# Tuning a nanobody against an ADP-ribosyl-(dinitrogen reductase) hydrolase

The site on this hydrolase from Pseudomonadota posed a mixed chemical problem. A binder had to cover hydrophobic side chains on a helix and a strand, accommodate the glutamates and lysines around them, and find partners for exposed backbone. Every structure and every statement about binding here came from computation, not from experiment.

Target sequence: MSGENDDPFLISARVRQKLADKHNVVPAEVEQCFLNFNGSQFLEDEREEHRTDPSTKWFISETDSGRLLKICFMFYEDRQKFAIKSAFEPNKAEIEMFFKAK

Starting nanobody (VHH): QVQLVESGGGLVQAEGSLRLSCLVSGDTIDNKLLGWYRQAPGKQREFVARIFDGENIRYADSVRGRFTISKDNSKKTLYLQMGSLQPEDTAVYYCRLHNDGEYWGQGTQVTVSS

Structure prediction before any mutation:
Amino acid sequence: MSGENDDPFLISARVRQKLADKHNVVPAEVEQCFLNFNGSQFLEDEREEHRTDPSTKWFISETDSGRLLKICFMFYEDRQKFAIKSAFEPNKAEIEMFFKAK
Amino acid sequence: QVQLVESGGGLVQAEGSLRLSCLVSGDTIDNKLLGWYRQAPGKQREFVARIFDGENIRYADSVRGRFTISKDNSKKTLYLQMGSLQPEDTAVYYCRLHNDGEYWGQGTQVTVSS
């Protein structure tokens, strides 16, 4: 019965496996980070060698248990979907960069 | 070596207030994310609040409006002002620093009696 196109998140099987194997992150944690996000903006990945269409965006937020994650995604405006590219615990530089960017 | 030491816990009546402190030694807390977590007996540790600076604060829904997180970078101290305390707030409260590793304090007990 769960299968309506109301789900705003696209997490492919390949990405789900990568998140589990490399980062011990499950899809529910990614969804929690979006729901808990109270920041002003998503940041863009501006590295020339990693440009995508649509652009890759990222933010830092917490799961319900307080686990800090960096979430990388692409937003497909025609489908109104967040396609998840990666999720992992950020390092010190990423935390500082995100929270200092206004 | 970075160390975090919580203080300010104790026994308090319902509707009362407490202020918790967390002293950080071995590093600065400028431009770092710090938070408070709590764990009641038999439950998993849960998020309470975290702060990067005055514009980057988040609270758990259960404490929003009753608790205030702050920090003093010059004193290397994180604070949690807890108001309108209820028995459900009874827990060991832990300070956390997000750095190149995860650092936790040893905890301070808060007990709220009816």

Residues are numbered sequentially along each chain, not by an antibody scheme. At the start, the binder's Leu33 and Phe52 lay against the target's helix around Phe99, while its Arg50 and Arg58 formed salt bridges with target Glu62. Each step edited the best design so far, the working design, and was compared with it.

## Step 1: Lys32→Ser and Glu102→Gln

With Lys32→Ser in CDR1 and Glu102→Gln in CDR3, the variant scored above the start and became the working design. Binder position 32 had no stable contact either way. Gln102, unlike the glutamate, hydrogen-bonded to the backbone of target Leu68 and packed against Leu68 and Glu89. A neutral amide plausibly suited that acidic neighbour, although the two edits were not separated.

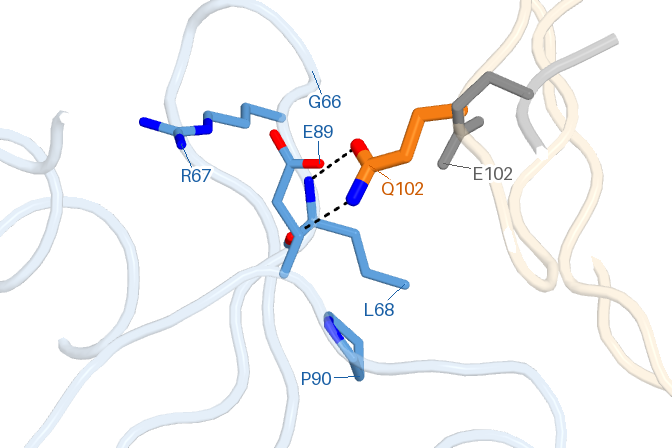
Glu102→Gln near target Leu68 and Glu89, with the old side chain gray, the new one orange and target residues blue. These views use one predicted model apiece and draw its polar contacts as dashes; the text counts only contacts that most of the models share.

## Step 2: Arg96→His and His98→Met

The CDR3 pair Arg96→His and His98→Met was predicted to be severely damaging. Arg96 had hydrogen-bonded to the backbone of target Gly66, and His98 had bonded to target Glu62 while resting on Leu68. The variant could not be placed reliably, perhaps because histidine lacks arginine's reach and methionine is a poor hydrogen-bonding partner.

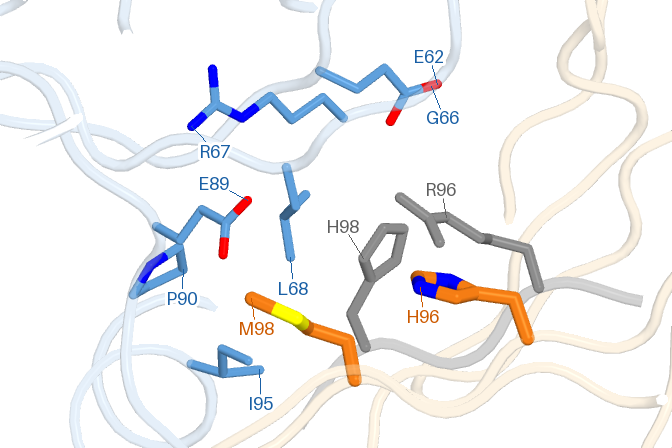
Arg96→His and His98→Met near target Glu62, Gly66 and Leu68.

## Step 3: Arg58→Ser and Arg96→Lys

Arg58→Ser with Arg96→Lys scored below the working design. In CDR2, Arg58 had reached the backbone of target Asn36 and lain against Asn38, whereas serine only grazed Asn38. Lys96 kept the bond to target Gly66, so the shortening at 58 seemed the likelier cause.

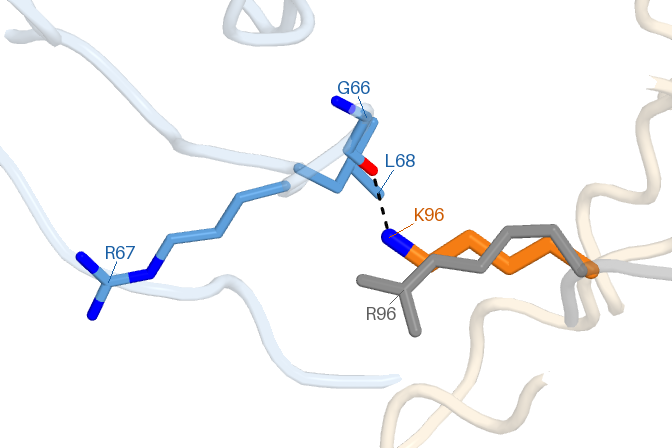
Arg96→Lys beside target Gly66, Arg67 and Leu68.

## Step 4: Phe52→Leu

Phe52→Leu in CDR2 was predicted to diminish binding sharply. The ring had covered Ile95, Glu96 and Phe99 on the target helix. Leucine met Phe99 and Lys100 instead, and binder Asn56 lost its packing on target Phe99. Hydrophobicity alone was apparently no substitute for a broad, flat ring.

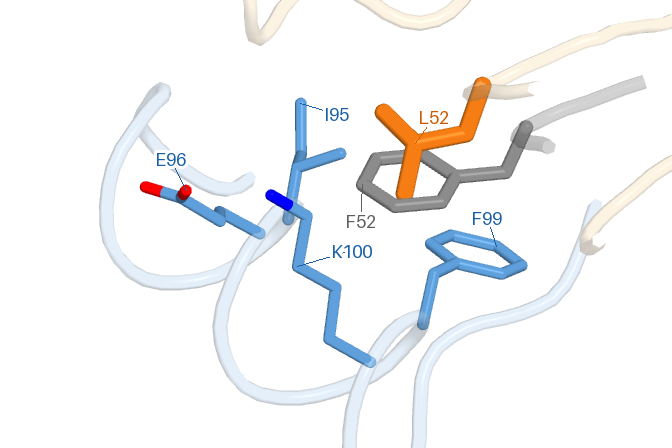
Phe52→Leu against target Ile95, Glu96, Phe99 and Lys100.

## Step 5: Arg50→Trp

Arg50→Trp, also in CDR2, scored far below the working design. The indole packed on target Phe99, but the salt bridge to target Glu62 was gone. That carboxylate probably needed a positive partner more than the interface needed extra hydrophobic surface.

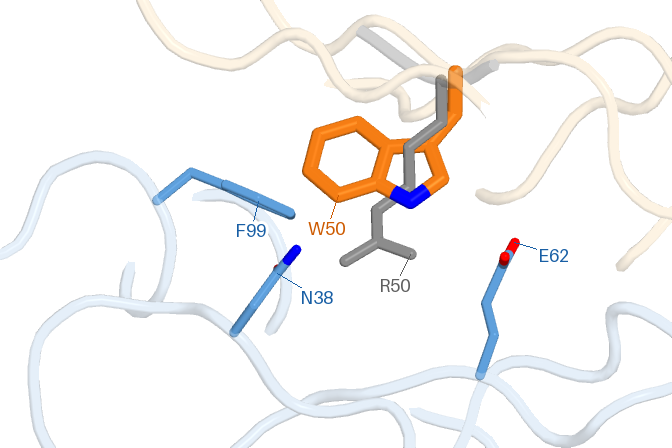
Arg50→Trp among target Asn38, Glu62 and Phe99.

## Step 6: Gln102→Tyr

Gln102→Tyr was predicted to be damaging. Tyrosine hydrogen-bonded to target Glu89 but gave up both the backbone bond and the packing at target Leu68. The binder's Tyr37 and His98 also lost their bonds to target Glu62. The smaller amide appeared to fit the strand better.

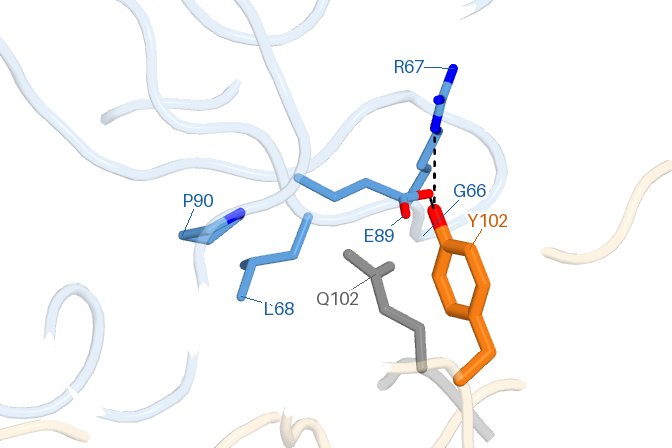
Gln102→Tyr near target Leu68 and Glu89.

## Step 7: Phe52→Glu

Phe52→Glu was predicted to diminish binding greatly, and no dependable pose emerged. In the old arrangement, a carboxylate would have faced the target's hydrophobic Ile95 and Phe99 and its acidic Glu96, likely paying for both desolvation and repulsion.

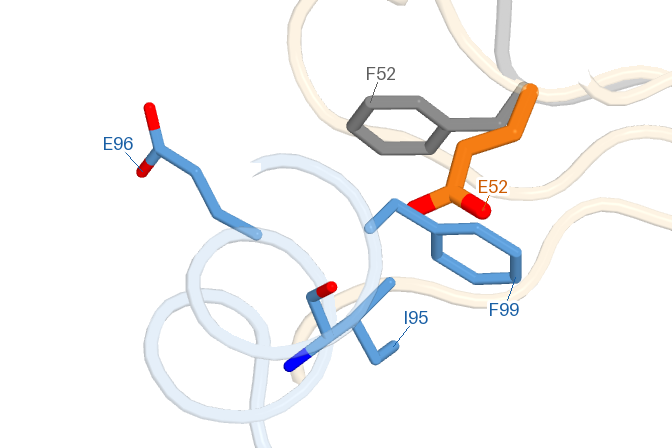
Phe52→Glu laid onto the earlier design's pose, beside target Ile95, Glu96 and Phe99.

## Step 8: Arg58→Lys

Arg58→Lys was predicted to boost binding and was carried forward. Lysine, still long and positive, kept the backbone bond to target Asn36 and the packing on Asn38. Elsewhere, binder Arg50 settled against target Phe99, while binder Tyr37 and His98 lost their bonds to target Glu62. These contacts did not clearly explain the gain.

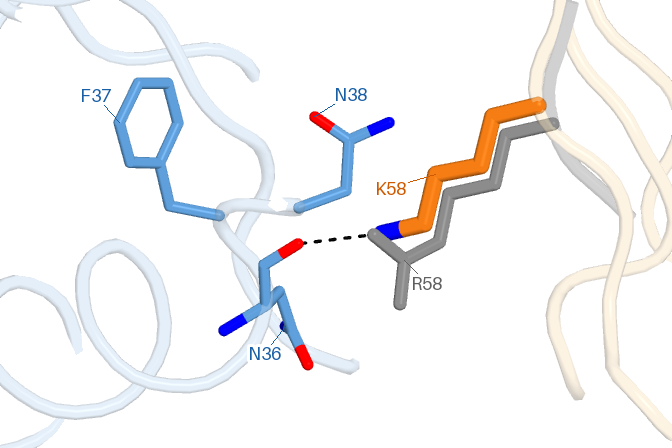
Arg58→Lys beside target Asn36, Phe37 and Asn38.

## Step 9: Asn31→Asp and Gln102→Glu

Together, Asn31→Asp and Gln102→Glu scored well below the working design. In CDR1, Asp31 turned a hydrogen bond with target Lys100 into a salt bridge, but also lay against target Glu96. Glu102 lost the hold on target Leu68 and Glu89. Either new charge may have been repelled by the nearby glutamate.

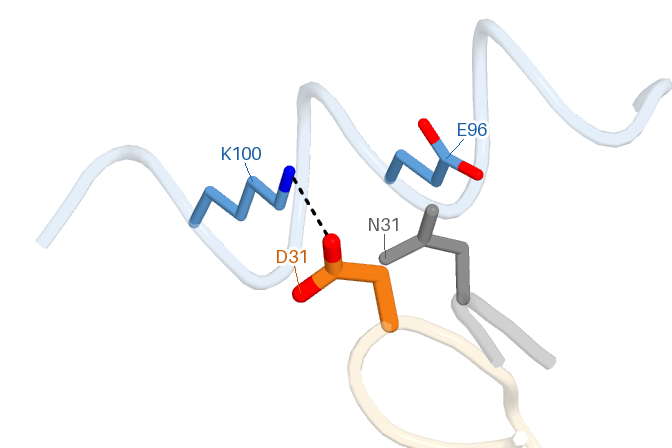
Asn31→Asp between target Glu96 and Lys100.

## Step 10: Leu33→Val and Phe52→Tyr

Leu33→Val with Phe52→Tyr was predicted to be tolerated, scoring about level, and was not kept. In CDR1, the shorter valine retained target Phe99 but no longer reached Leu68. Tyr52 lost target Glu96 yet still covered Ile95, Phe99 and Lys100, consistent with a six-membered aromatic ring being what mattered there.

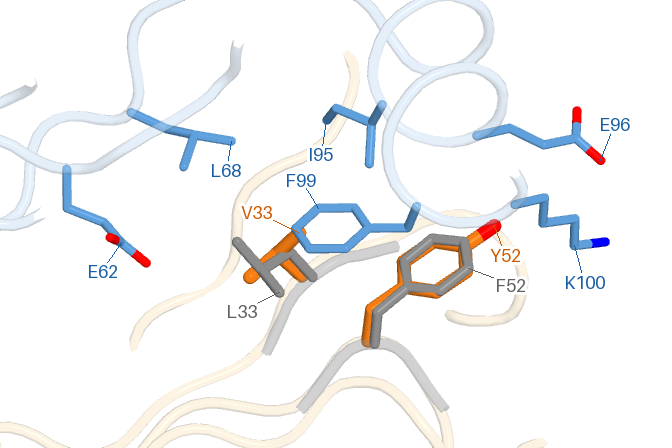
Leu33→Val and Phe52→Tyr near target Leu68, Ile95, Phe99 and Lys100.

## Step 11: Asn31→Gly and His98→Tyr

Asn31→Gly with His98→Tyr was predicted to be advantageous, and both entered the working design. Tyr98 kept histidine's packing on target Leu68 and added packing and a backbone hydrogen bond at Gly66. Gly31 gave up the bond to target Lys100 and only brushed Lys92 and Glu96. Meanwhile, a backbone bond from binder Asp30 to target Lys92 replaced the salt bridge from binder Asp27. Tyrosine's reach, glycine's flexibility or both may have helped.

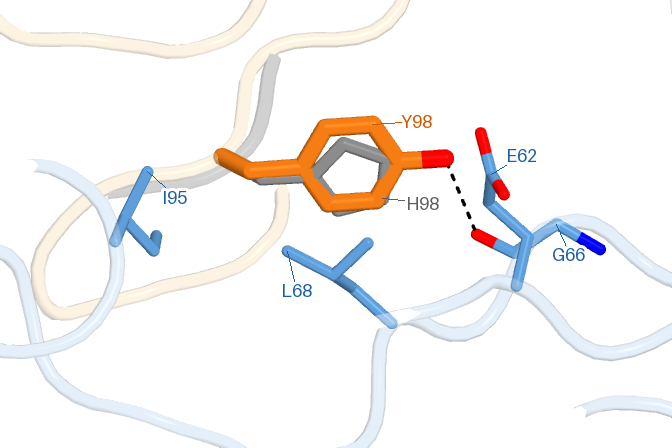
His98→Tyr near target Glu62, Gly66, Leu68 and Ile95.

## Step 12: Leu33→Phe and Arg50→Val

Leu33→Phe and Arg50→Val left the variant far below the working design, without a credible pose. Leu33 had spanned target Leu68 and Phe99, where a ring may have been too bulky. Valine could not replace the salt bridge from Arg50 to target Glu62, a loss that had also accompanied the drop in step 5.

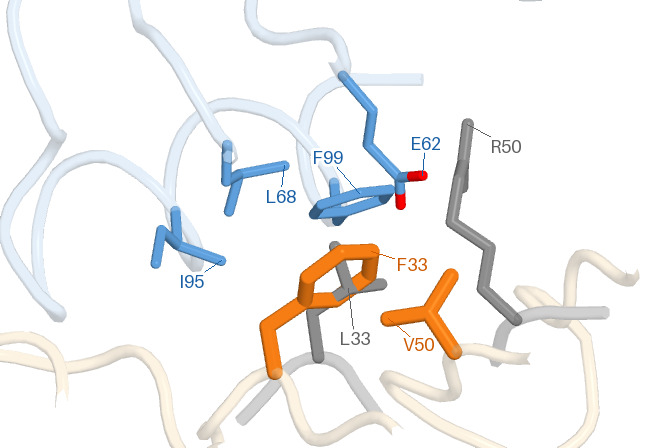
Leu33→Phe and Arg50→Val near target Glu62, Leu68 and Phe99.

## Step 13: Ser32→Tyr and Glu55→Phe

Ser32→Tyr with Glu55→Phe was predicted to be highly damaging, and the complex could not be modelled with confidence. Ser32 had only skimmed target Lys92, and Glu55 in CDR2 had no lasting contact. Lost contacts therefore did not explain the result, though the rings may have disturbed their loops.

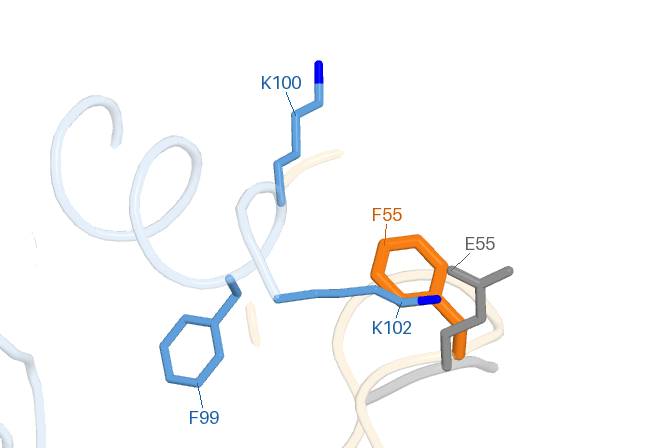
Glu55→Phe near target Phe99, Lys100 and Lys102.

## Step 14: Phe52→Trp and Asp100→Phe

Phe52→Trp with Asp100→Phe was predicted to diminish binding severely, and the pose became uncertain. Tryptophan may have crowded the helix face that Phe52 had covered. In CDR3, phenylalanine removed the carboxylate of Asp100, which had hydrogen-bonded to the backbone of target Lys92. Either change could have been responsible.

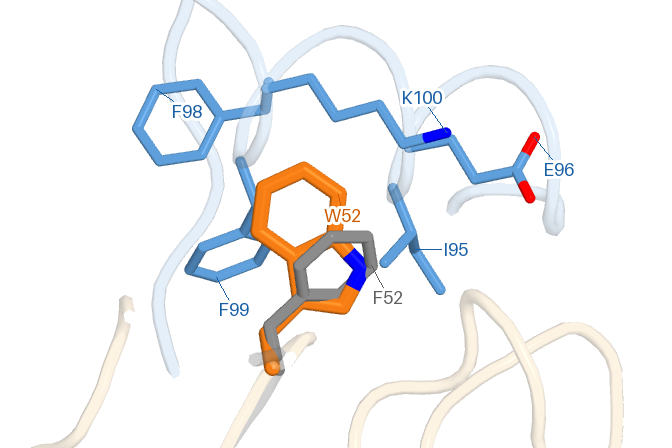
Phe52→Trp laid onto the earlier design's pose, beside target Ile95, Glu96, Phe99 and Lys100.

## Step 15: Gly31→Ser and Arg96→Phe

The variant carrying Gly31→Ser and Arg96→Phe scored far below the working design. Ser31 gained a hydrogen bond to target Glu96, but binder Asp30 lost its bond to target Lys92. Phe96 made no persistent contact, forfeiting the bond to target Gly66, and the binder's Tyr98 and Gln102 lost packing on target Gly66 and Leu68, respectively. This suggested, without proving, that Arg96 helped seat CDR3.

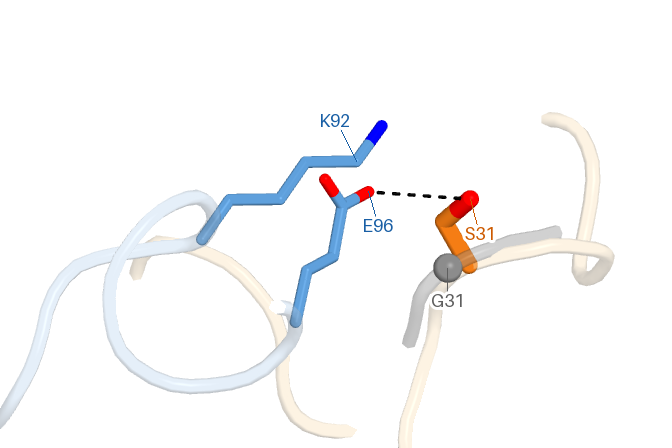
Gly31→Ser beside target Lys92 and Glu96.

## Step 16: Phe52→Asn

Phe52→Asn was predicted to be strongly damaging. Asparagine hydrogen-bonded to the backbone of target Phe99 but abandoned all the ring's packing along the helix, and binder Lys58 lost its bond to target Asn36. One polar contact seemed poor compensation for the uncovered surface.

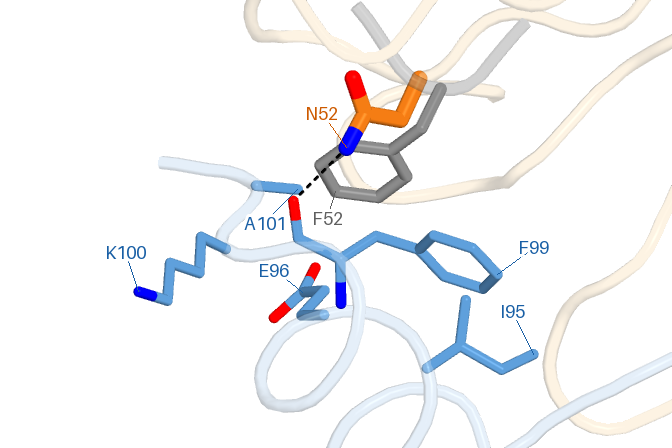
Phe52→Asn against target Ile95, Glu96, Phe99 and Lys100.

## Step 17: Gly31→Trp

Gly31→Trp scored far below the working design and yielded no trustworthy pose. Glycine had sat just within reach of target Lys92 and Glu96. An indole probably either found no room there or cost CDR1 a conformation that glycine allowed.

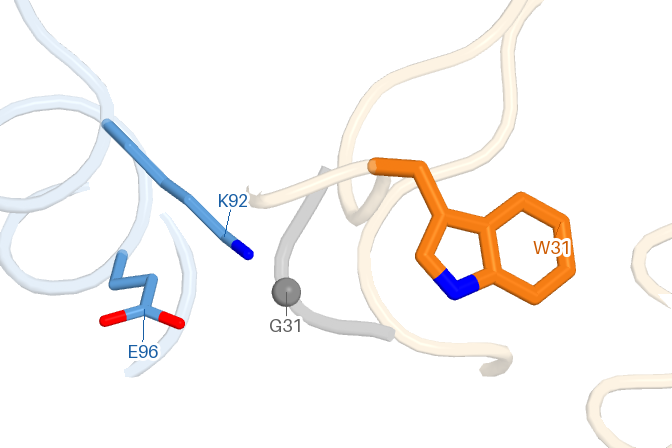
Gly31→Trp laid onto the earlier design's pose, near target Lys92 and Glu96.

## The final design and what the target wants

The best design came from step 11 and carried Asn31→Gly, Lys32→Ser, Arg58→Lys, His98→Tyr and Glu102→Gln. It scored far above the start, with a confidently predicted interface.

Final sequence: QVQLVESGGGLVQAEGSLRLSCLVSGDTIDGSLLGWYRQAPGKQREFVARIFDGENIKYADSVRGRFTISKDNSKKTLYLQMGSLQPEDTAVYYCRLYNDGQYWGQGTQVTVSS

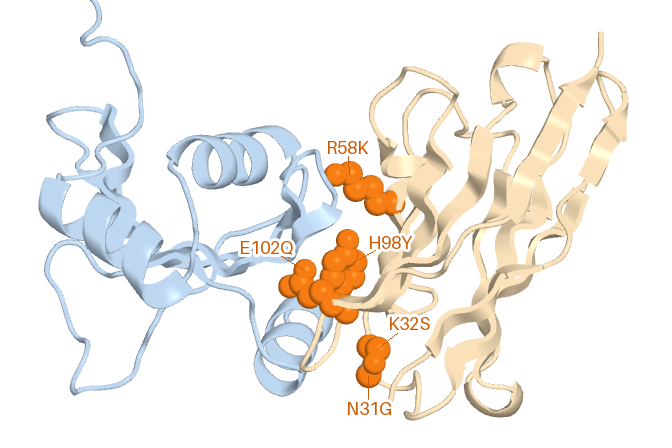
The whole final complex, with the target pale blue, the binder pale orange and side chains that differ from the start as orange spheres.

The predictions favored a hydrophobic centre ringed by polar anchors. At the centre, binder position 52 called for phenylalanine, or possibly tyrosine, over the target's Ile95 and Phe99, with an aliphatic residue at binder 33 beside it. Arg50 supplied the charge for target Glu62, and lysine did best at binder 58, reaching the backbone of target Asn36.

In CDR3, the favored residues bonded to target backbone: Arg96 and Tyr98 to Gly66, Asp100 to Lys92, and a neutral Gln102 to Leu68. The best design also kept binder positions 31 and 32 small.

The predictions argued against leucine or polar non-aromatic residues at binder 52, against removing the charge at 50, and against tryptophan at 31 or tyrosine at 102. Less certainly, since those edits came in pairs, they also disfavored acids beside the target's Glu89 and Glu96 and the loss of a long, basic side chain at binder 58 or 96.